The target is a DUF3501 family protein from a Deltaproteobacteria bacterium.

Target sequence: MMRPIALEDILGGERYASRRDAIRRRVIAHKQARRVAVGDRMTFLFEDRATVWYQVQEMLWVERITDLERMREELAVYNELLPGPAELSSTLLIAIDDARRVRDELQRLMGIDRHVRLEVGSAARIAGVFEGGRHTDEKLSTVQYVRFPLDPTLLARVATGAPLTLVVDHPNYRGRVPLPEPVRASLAADLGDPAVADRALREVRDGS

Starting nanobody, numbered sequentially along the chain: EVQLVESGGGLVQAGGSLRLSCVASGINVRTAVMAWYRQPPGNERDWVATIARLPAEEADSVKGRFTVSRDNAKNTLYLQMNSLEPEDTATYYCWDNGSDIWGQGTLVTVSS

The two are predicted to dock like this:
Amino acid sequence: MMRPIALEDILGGERYASRRDAIRRRVIAHKQARRVAVGDRMTFLFEDRATVWYQVQEMLWVERITDLERMREELAVYNELLPGPAELSSTLLIAIDDARRVRDELQRLMGIDRHVRLEVGSAARIAGVFEGGRHTDEKLSTVQYVRFPLDPTLLARVATGAPLTLVVDHPNYRGRVPLPEPVRASLAADLGDPAVADRALREVRDGS
Amino acid sequence: EVQLVESGGGLVQAGGSLRLSCVASGINVRTAVMAWYRQPPGNERDWVATIARLPAEEADSVKGRFTVSRDNAKNTLYLQMNSLEPEDTATYYCWDNGSDIWGQGTLVTVSS
């Protein structure tokens, strides 16, 4: 289970500014084991303490927020992205390259919230659980938040090395992606050892 | 009424940096899903980057060089562009997903 990002994890403005370029490079590298593309328009980023910490740190820095009450409010919002016990948490980006097609494509992807799952090994399925209220009658939000809760049997299988496949199976958008080993291992490590996410944050923030 | 106004474009040498701004009115940038697109001369608008409540993502062609961010107090979306290449020459537009409103664009020209 991942520990929430706390004020103690936040670098002050001067310290963050001086380290920012190095932090950005390490976060980009870290995300390579957290990102899964399904087809040409959908990318899932599996969130952890490192990815969420970076987002909050960037927002505080850009907005020059130094008020502790404001900082606590932002931390509470960003901590909602962290996976809870026995689950994976991801951000789904739908990126439609051709601006002329954006409206029509989003319309055609309506209902996507019922068509995303992880498959564990050959037979077990974990339905993606979407955050409600992310689309209107006309179109879908291009950013969705998706959780994958695991029962104890599936948790044990994933934590000990079971293959994972990310599946989008919408009438208008289909893809099956066996997770590359670096990604599979990164997600399994989070589920198997609570300390892994703490080390990931320290590595991106503090480096070597 | 939703309005988006881009600024910060200009002429820059290859390898240089620019920061584009998109000032929004009629929406709350803090909660909006917004994106940057660009239109190279003689071509269509292509996706560059998206930001929502959480996290930003950039197109493969600009990943590592461009960063999208926002300042909620100023209701403004930013695109920080580093290591610019001549291929980045385009008019850059911001877009709000919820309202489907586009800005007027700001021209970036990258010379060799």

Every structure and outcome here is computed, and none has been measured.

## Mutant 1: V33A+G98K

Is V33A+G98K a better binder than the baseline, the best design so far? No, it is predicted to be poorer. In CDR1, V33 rests against target V143, whereas A33 only grazes target S141 and T142. In CDR3, position 98 brushes target K139 as either glycine or lysine. Lost packing or the added positive charge could be responsible, and the starting design remains the baseline.

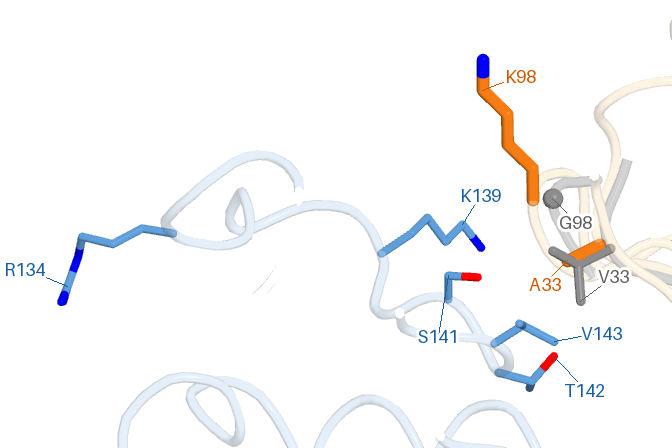
V33A+G98K near target K139, S141, T142 and V143, with old side chains gray, new ones orange and target residues blue. Dashes in these pictures mark polar contacts in a single prediction; a bond that most other predictions lack is treated as absent in the text.

## Mutant 2: G98S

Which direction does binding move with G98S? The prediction stays about flat. Serine, like glycine, hardly reaches target K139. Binder R53 gains a salt bridge to target E80, without evident benefit. The baseline keeps G98.

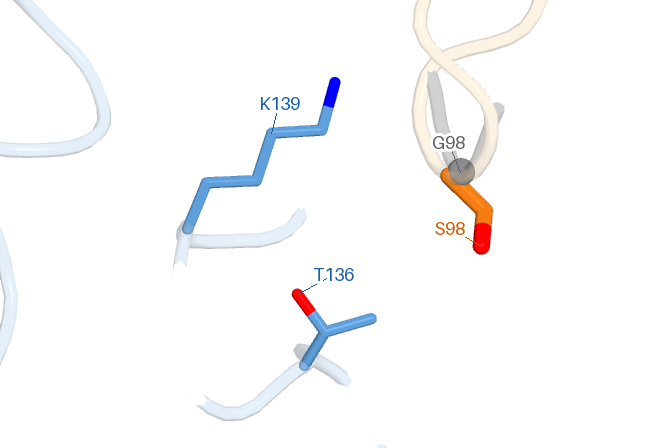
G98S beside target T136 and K139.

## Mutant 3: V33L+R53F

Does V33L+R53F make the binder less effective? Yes, far less in the prediction, and neither swap is kept. No reliable pose emerges, so only the old contacts offer clues. In CDR2, R53 lies against target V77 and pairs with target E131, a salt bridge phenylalanine cannot make. Leucine may also crowd the spot where V33 meets target V143.

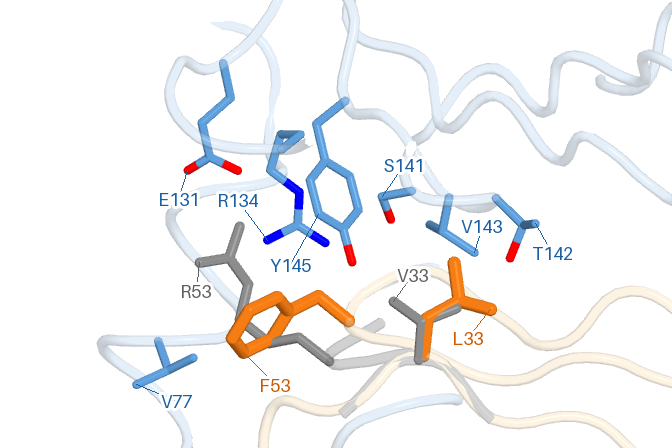
V33L+R53F laid onto the baseline pose, near target V77, E131 and V143.

## Mutant 4: V33N+L54V

Does V33N+L54V lose affinity for the target? No, it gains predicted affinity and becomes the baseline. N33 trades packing on target V143 for hydrogen bonds to target S141 and T142, polar partners suited to its amide. In CDR2, the smaller V54 keeps target Y78 and L81 but exchanges Y145 for Q55. Binder R53 now engages target Y145, while binder N97 loses a backbone hydrogen bond to target K139. The two swaps' contributions cannot be separated.

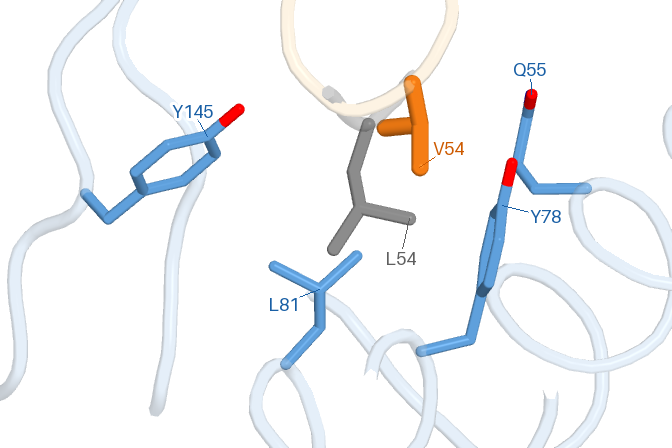
The L54V swap among target Q55, Y78, L81 and Y145.

## Mutant 5: N33G+N97A

Does N33G+N97A bind better than the baseline? No, it is predicted to be much poorer and is dropped. The model finds no convincing pose. In the baseline, N33 hydrogen-bonds to target S141 and T142, and N97 in CDR3 bonds to T142, including its backbone. Removing both amides probably leaves this target loop without its polar anchors.

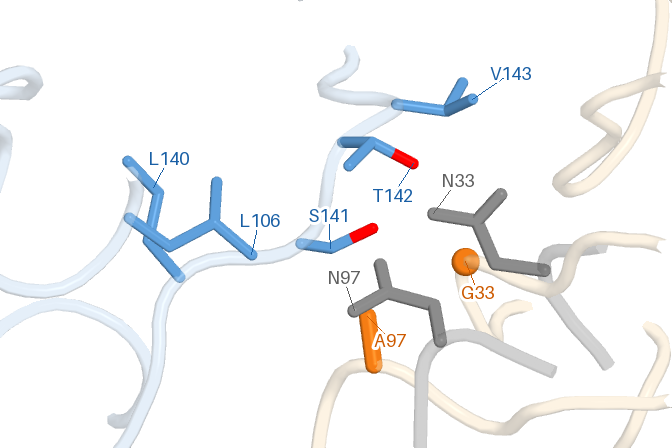
N33G+N97A near target L140, S141, T142 and V143.

## Mutant 6: D100W

Which way does D100W move binding? Upward, according to the prediction, and the swap is carried forward. D100 in CDR3 forms a salt bridge with target R103. Tryptophan instead lies against target R103, Q107 and K139, whose long side chains offer carbon surface for a broad ring. That packing seems to outweigh the lost charge pair, although other contacts shift too: binder R19 gains a salt bridge to target E63, and binder R30 loses one to target E74.

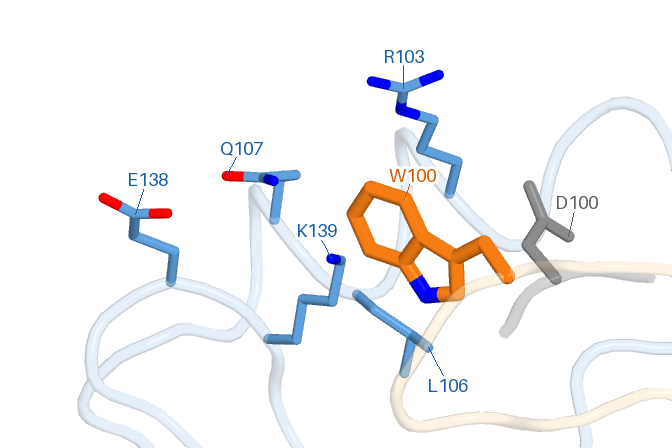
D100W among target R103, L106, Q107 and K139.

## Mutant 7: N33V+T50V

Does N33V+T50V leave the binder less effective? Yes, the predicted drop is large, and the baseline stands. The mutant has no dependable pose. Valine cannot reproduce the hydrogen bond from N33 to target S141. T50, in CDR2, sits against target L93 and V143, and valine keeps its shape but lacks its hydroxyl. Since the starting design docks with V33, the cause may lie with T50V or with the changed surroundings of position 33.

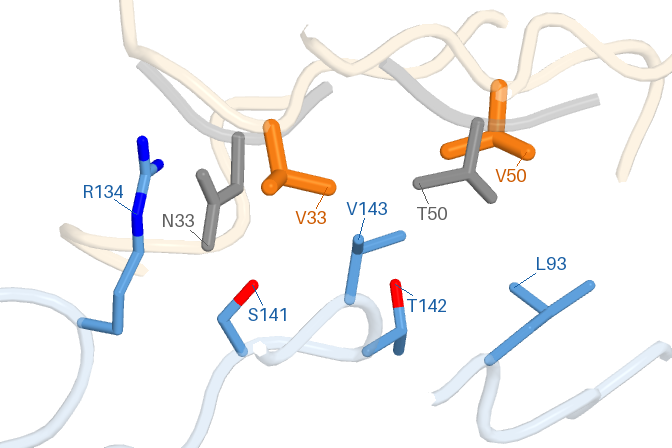
N33V+T50V near target L93, S141, T142 and V143.

## Mutant 8: N33R

Does N33R cost affinity? Yes, predicted affinity falls sharply, so N33 stays. No credible pose is found. Arginine can donate hydrogen bonds, but it is much longer than asparagine and positively charged. It probably cannot fit where N33 meets target S141.

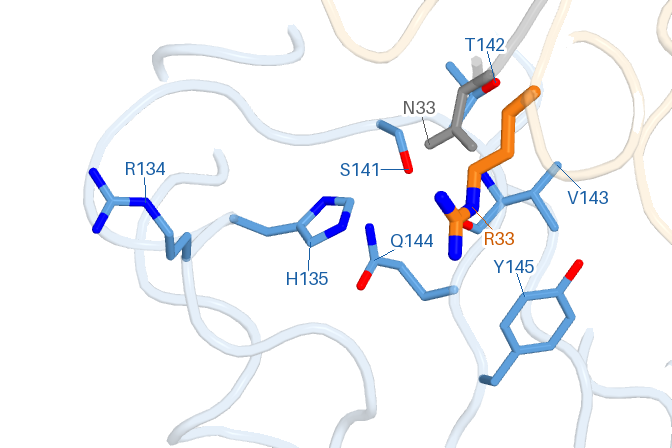
N33R near target R134, S141, T142 and V143.

## Mutant 9: N97G

Is N97G an improvement on the baseline? No, it is predicted to be a far poorer binder and is discarded. The complex cannot be modelled with confidence. N97 hydrogen-bonds to the backbone of target L140 and T142, and makes a further bond to T142. Glycine removes the amide and may loosen CDR3. This lone swap suggests that losing N97 could suffice to explain mutant 5.

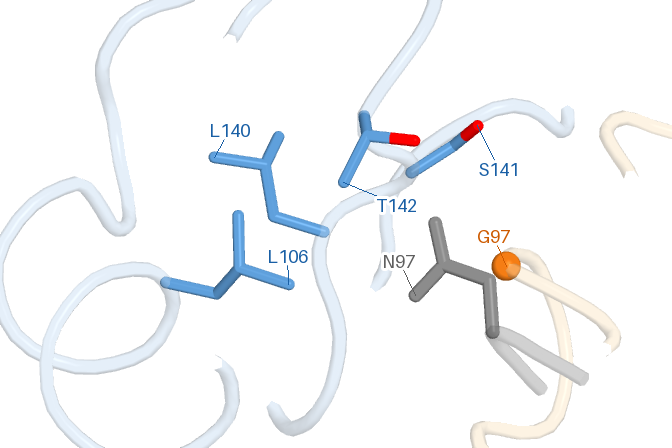
N97G near target L140, S141 and T142.

## Mutant 10: P55D+A56V

Where does P55D+A56V take binding? Steeply downward in the prediction, and neither swap is retained. There is no trustworthy pose to inspect. In baseline CDR2, P55 rests on target Y78 and makes a backbone hydrogen bond to target Q55, while A56 skims target L93 and V143. Aspartate may bring charge into a largely nonpolar area, or valine may crowd it.

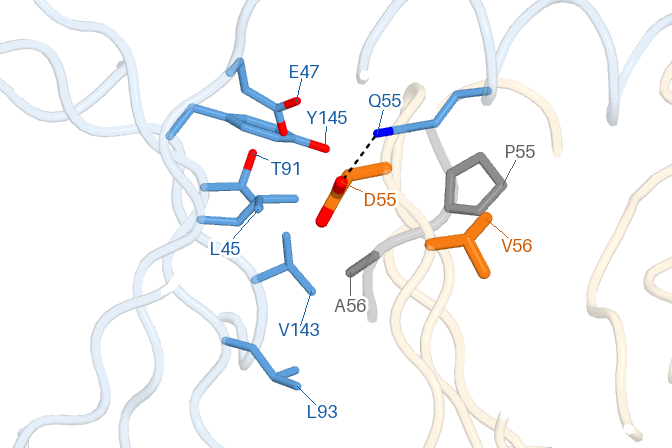
P55D+A56V near target Q55, L93, V143 and Y145.

## Mutant 11: E57D

Does E57D weaken the binder? Yes, it is predicted to be less effective, so E57 remains. This CDR2 glutamate forms salt bridges with target K31 and R35. Aspartate, one carbon shorter, keeps R35 and touches target L93 but loses K31. Reach appears to matter as well as charge.

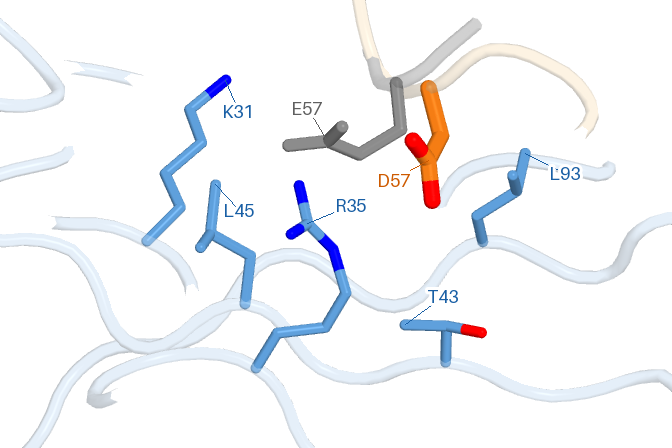
E57D near target K31, R35 and L93.

## Mutant 12: P55F

Does the P55F mutant give up affinity? No, computed affinity rises, making it the new baseline. Position 55 leaves target Y78 and Q55, and the phenyl ring settles on T91, L93 and V143 in the target's strands. Covering this mostly hydrophobic patch plausibly drives the gain. Binder A56 takes over the backbone hydrogen bond to target Q55, and binder V54 reaches target Y145. Binder R30 regains its salt bridge, while binder R19 and R53 each lose one.

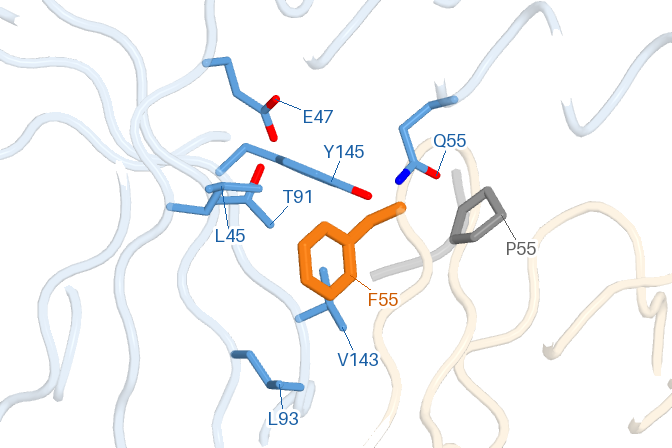
P55F near target Q55, T91, L93 and V143.

## Mutant 13: A56S+G98S

Is A56S+G98S a better binder than the baseline? No, the two are predicted to be on par, and the baseline is unchanged. S56 preserves the backbone hydrogen bond to target Q55. S98 adds a backbone hydrogen bond to target K139, but this extra contact brings no clear advantage.

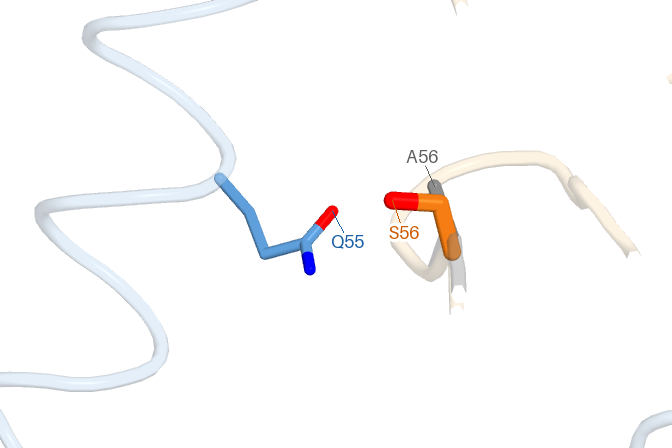
The A56S swap beside target Q55.

## Mutant 14: G98S

Which direction does G98S alone move binding on this baseline? Nowhere much; the prediction is level, and G98 stays. Serine only brushes target K139, without the bond seen in mutant 13. As in mutant 2, the position seems too peripheral for a small swap to matter.

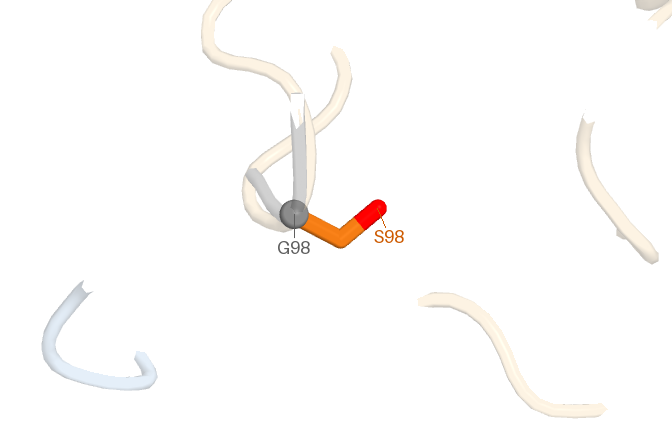
G98S, with no target residue close enough to be drawn.

## Mutant 15: A56S

Does A56S alone make the binder less effective? No, it is predicted to be about equally effective, and A56 is retained. The hydrogen bond to target Q55 uses the binder's backbone, which likely explains why alanine and serine serve alike.

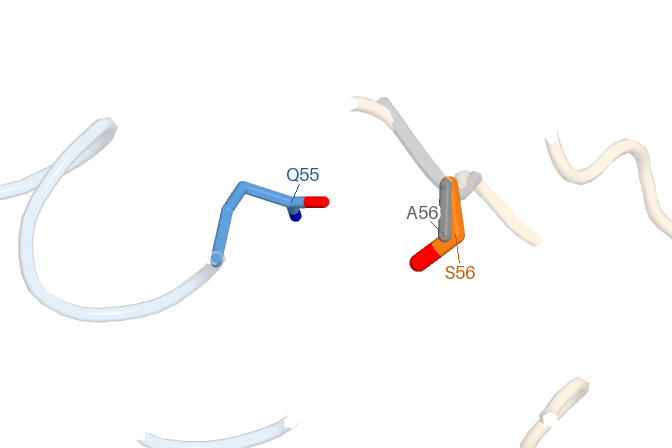
A56S beside target Q55.

## What this target wants

The best design is mutant 12, carrying V33N+L54V+P55F+D100W. It is predicted to bind far better than the start, with a confidently modelled interface.

Final sequence: EVQLVESGGGLVQAGGSLRLSCVASGINVRTANMAWYRQPPGNERDWVATIARVFAEEADSVKGRFTVSRDNAKNTLYLQMNSLEPEDTATYYCWDNGSWIWGQGTLVTVSS

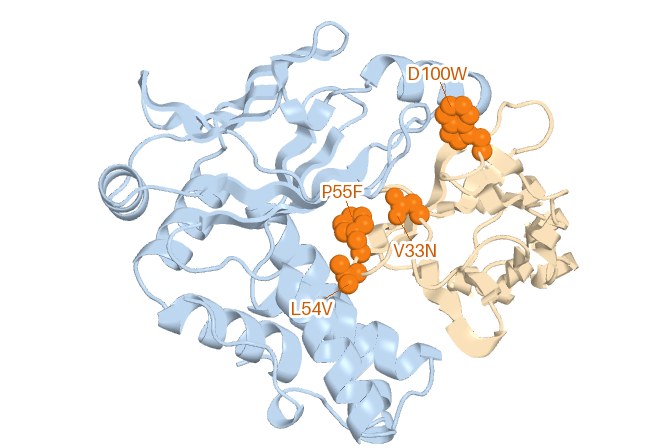
The final complex, with the target pale blue, the binder pale orange and side chains that differ from the start as orange spheres.

The predictions favor compact amides facing the target's L140–T142 loop: binder N97 and, with less direct evidence, N33. They favor aromatic rings at two sites, binder F55 on target T91, L93 and V143, and binder W100 on target R103, L106, Q107 and K139. Binder V54 supplies nonpolar contact with target Y78, L81 and Y145, and position 57 does better with glutamate's reach toward target K31.

Binder Y37, E44, R45, W47 and W95 also carry the interface, along target L93–L106, but their preferences are untested. Serine is tolerated at binder positions 56 and 98 without predicted gain.

The predictions argue against removing the N97 side chain, placing arginine at 33 or shortening E57. L33, A33, G33, V50, F53, D55, V56 and K98 also deserve caution, though each appears only in a paired swap and cannot be blamed alone.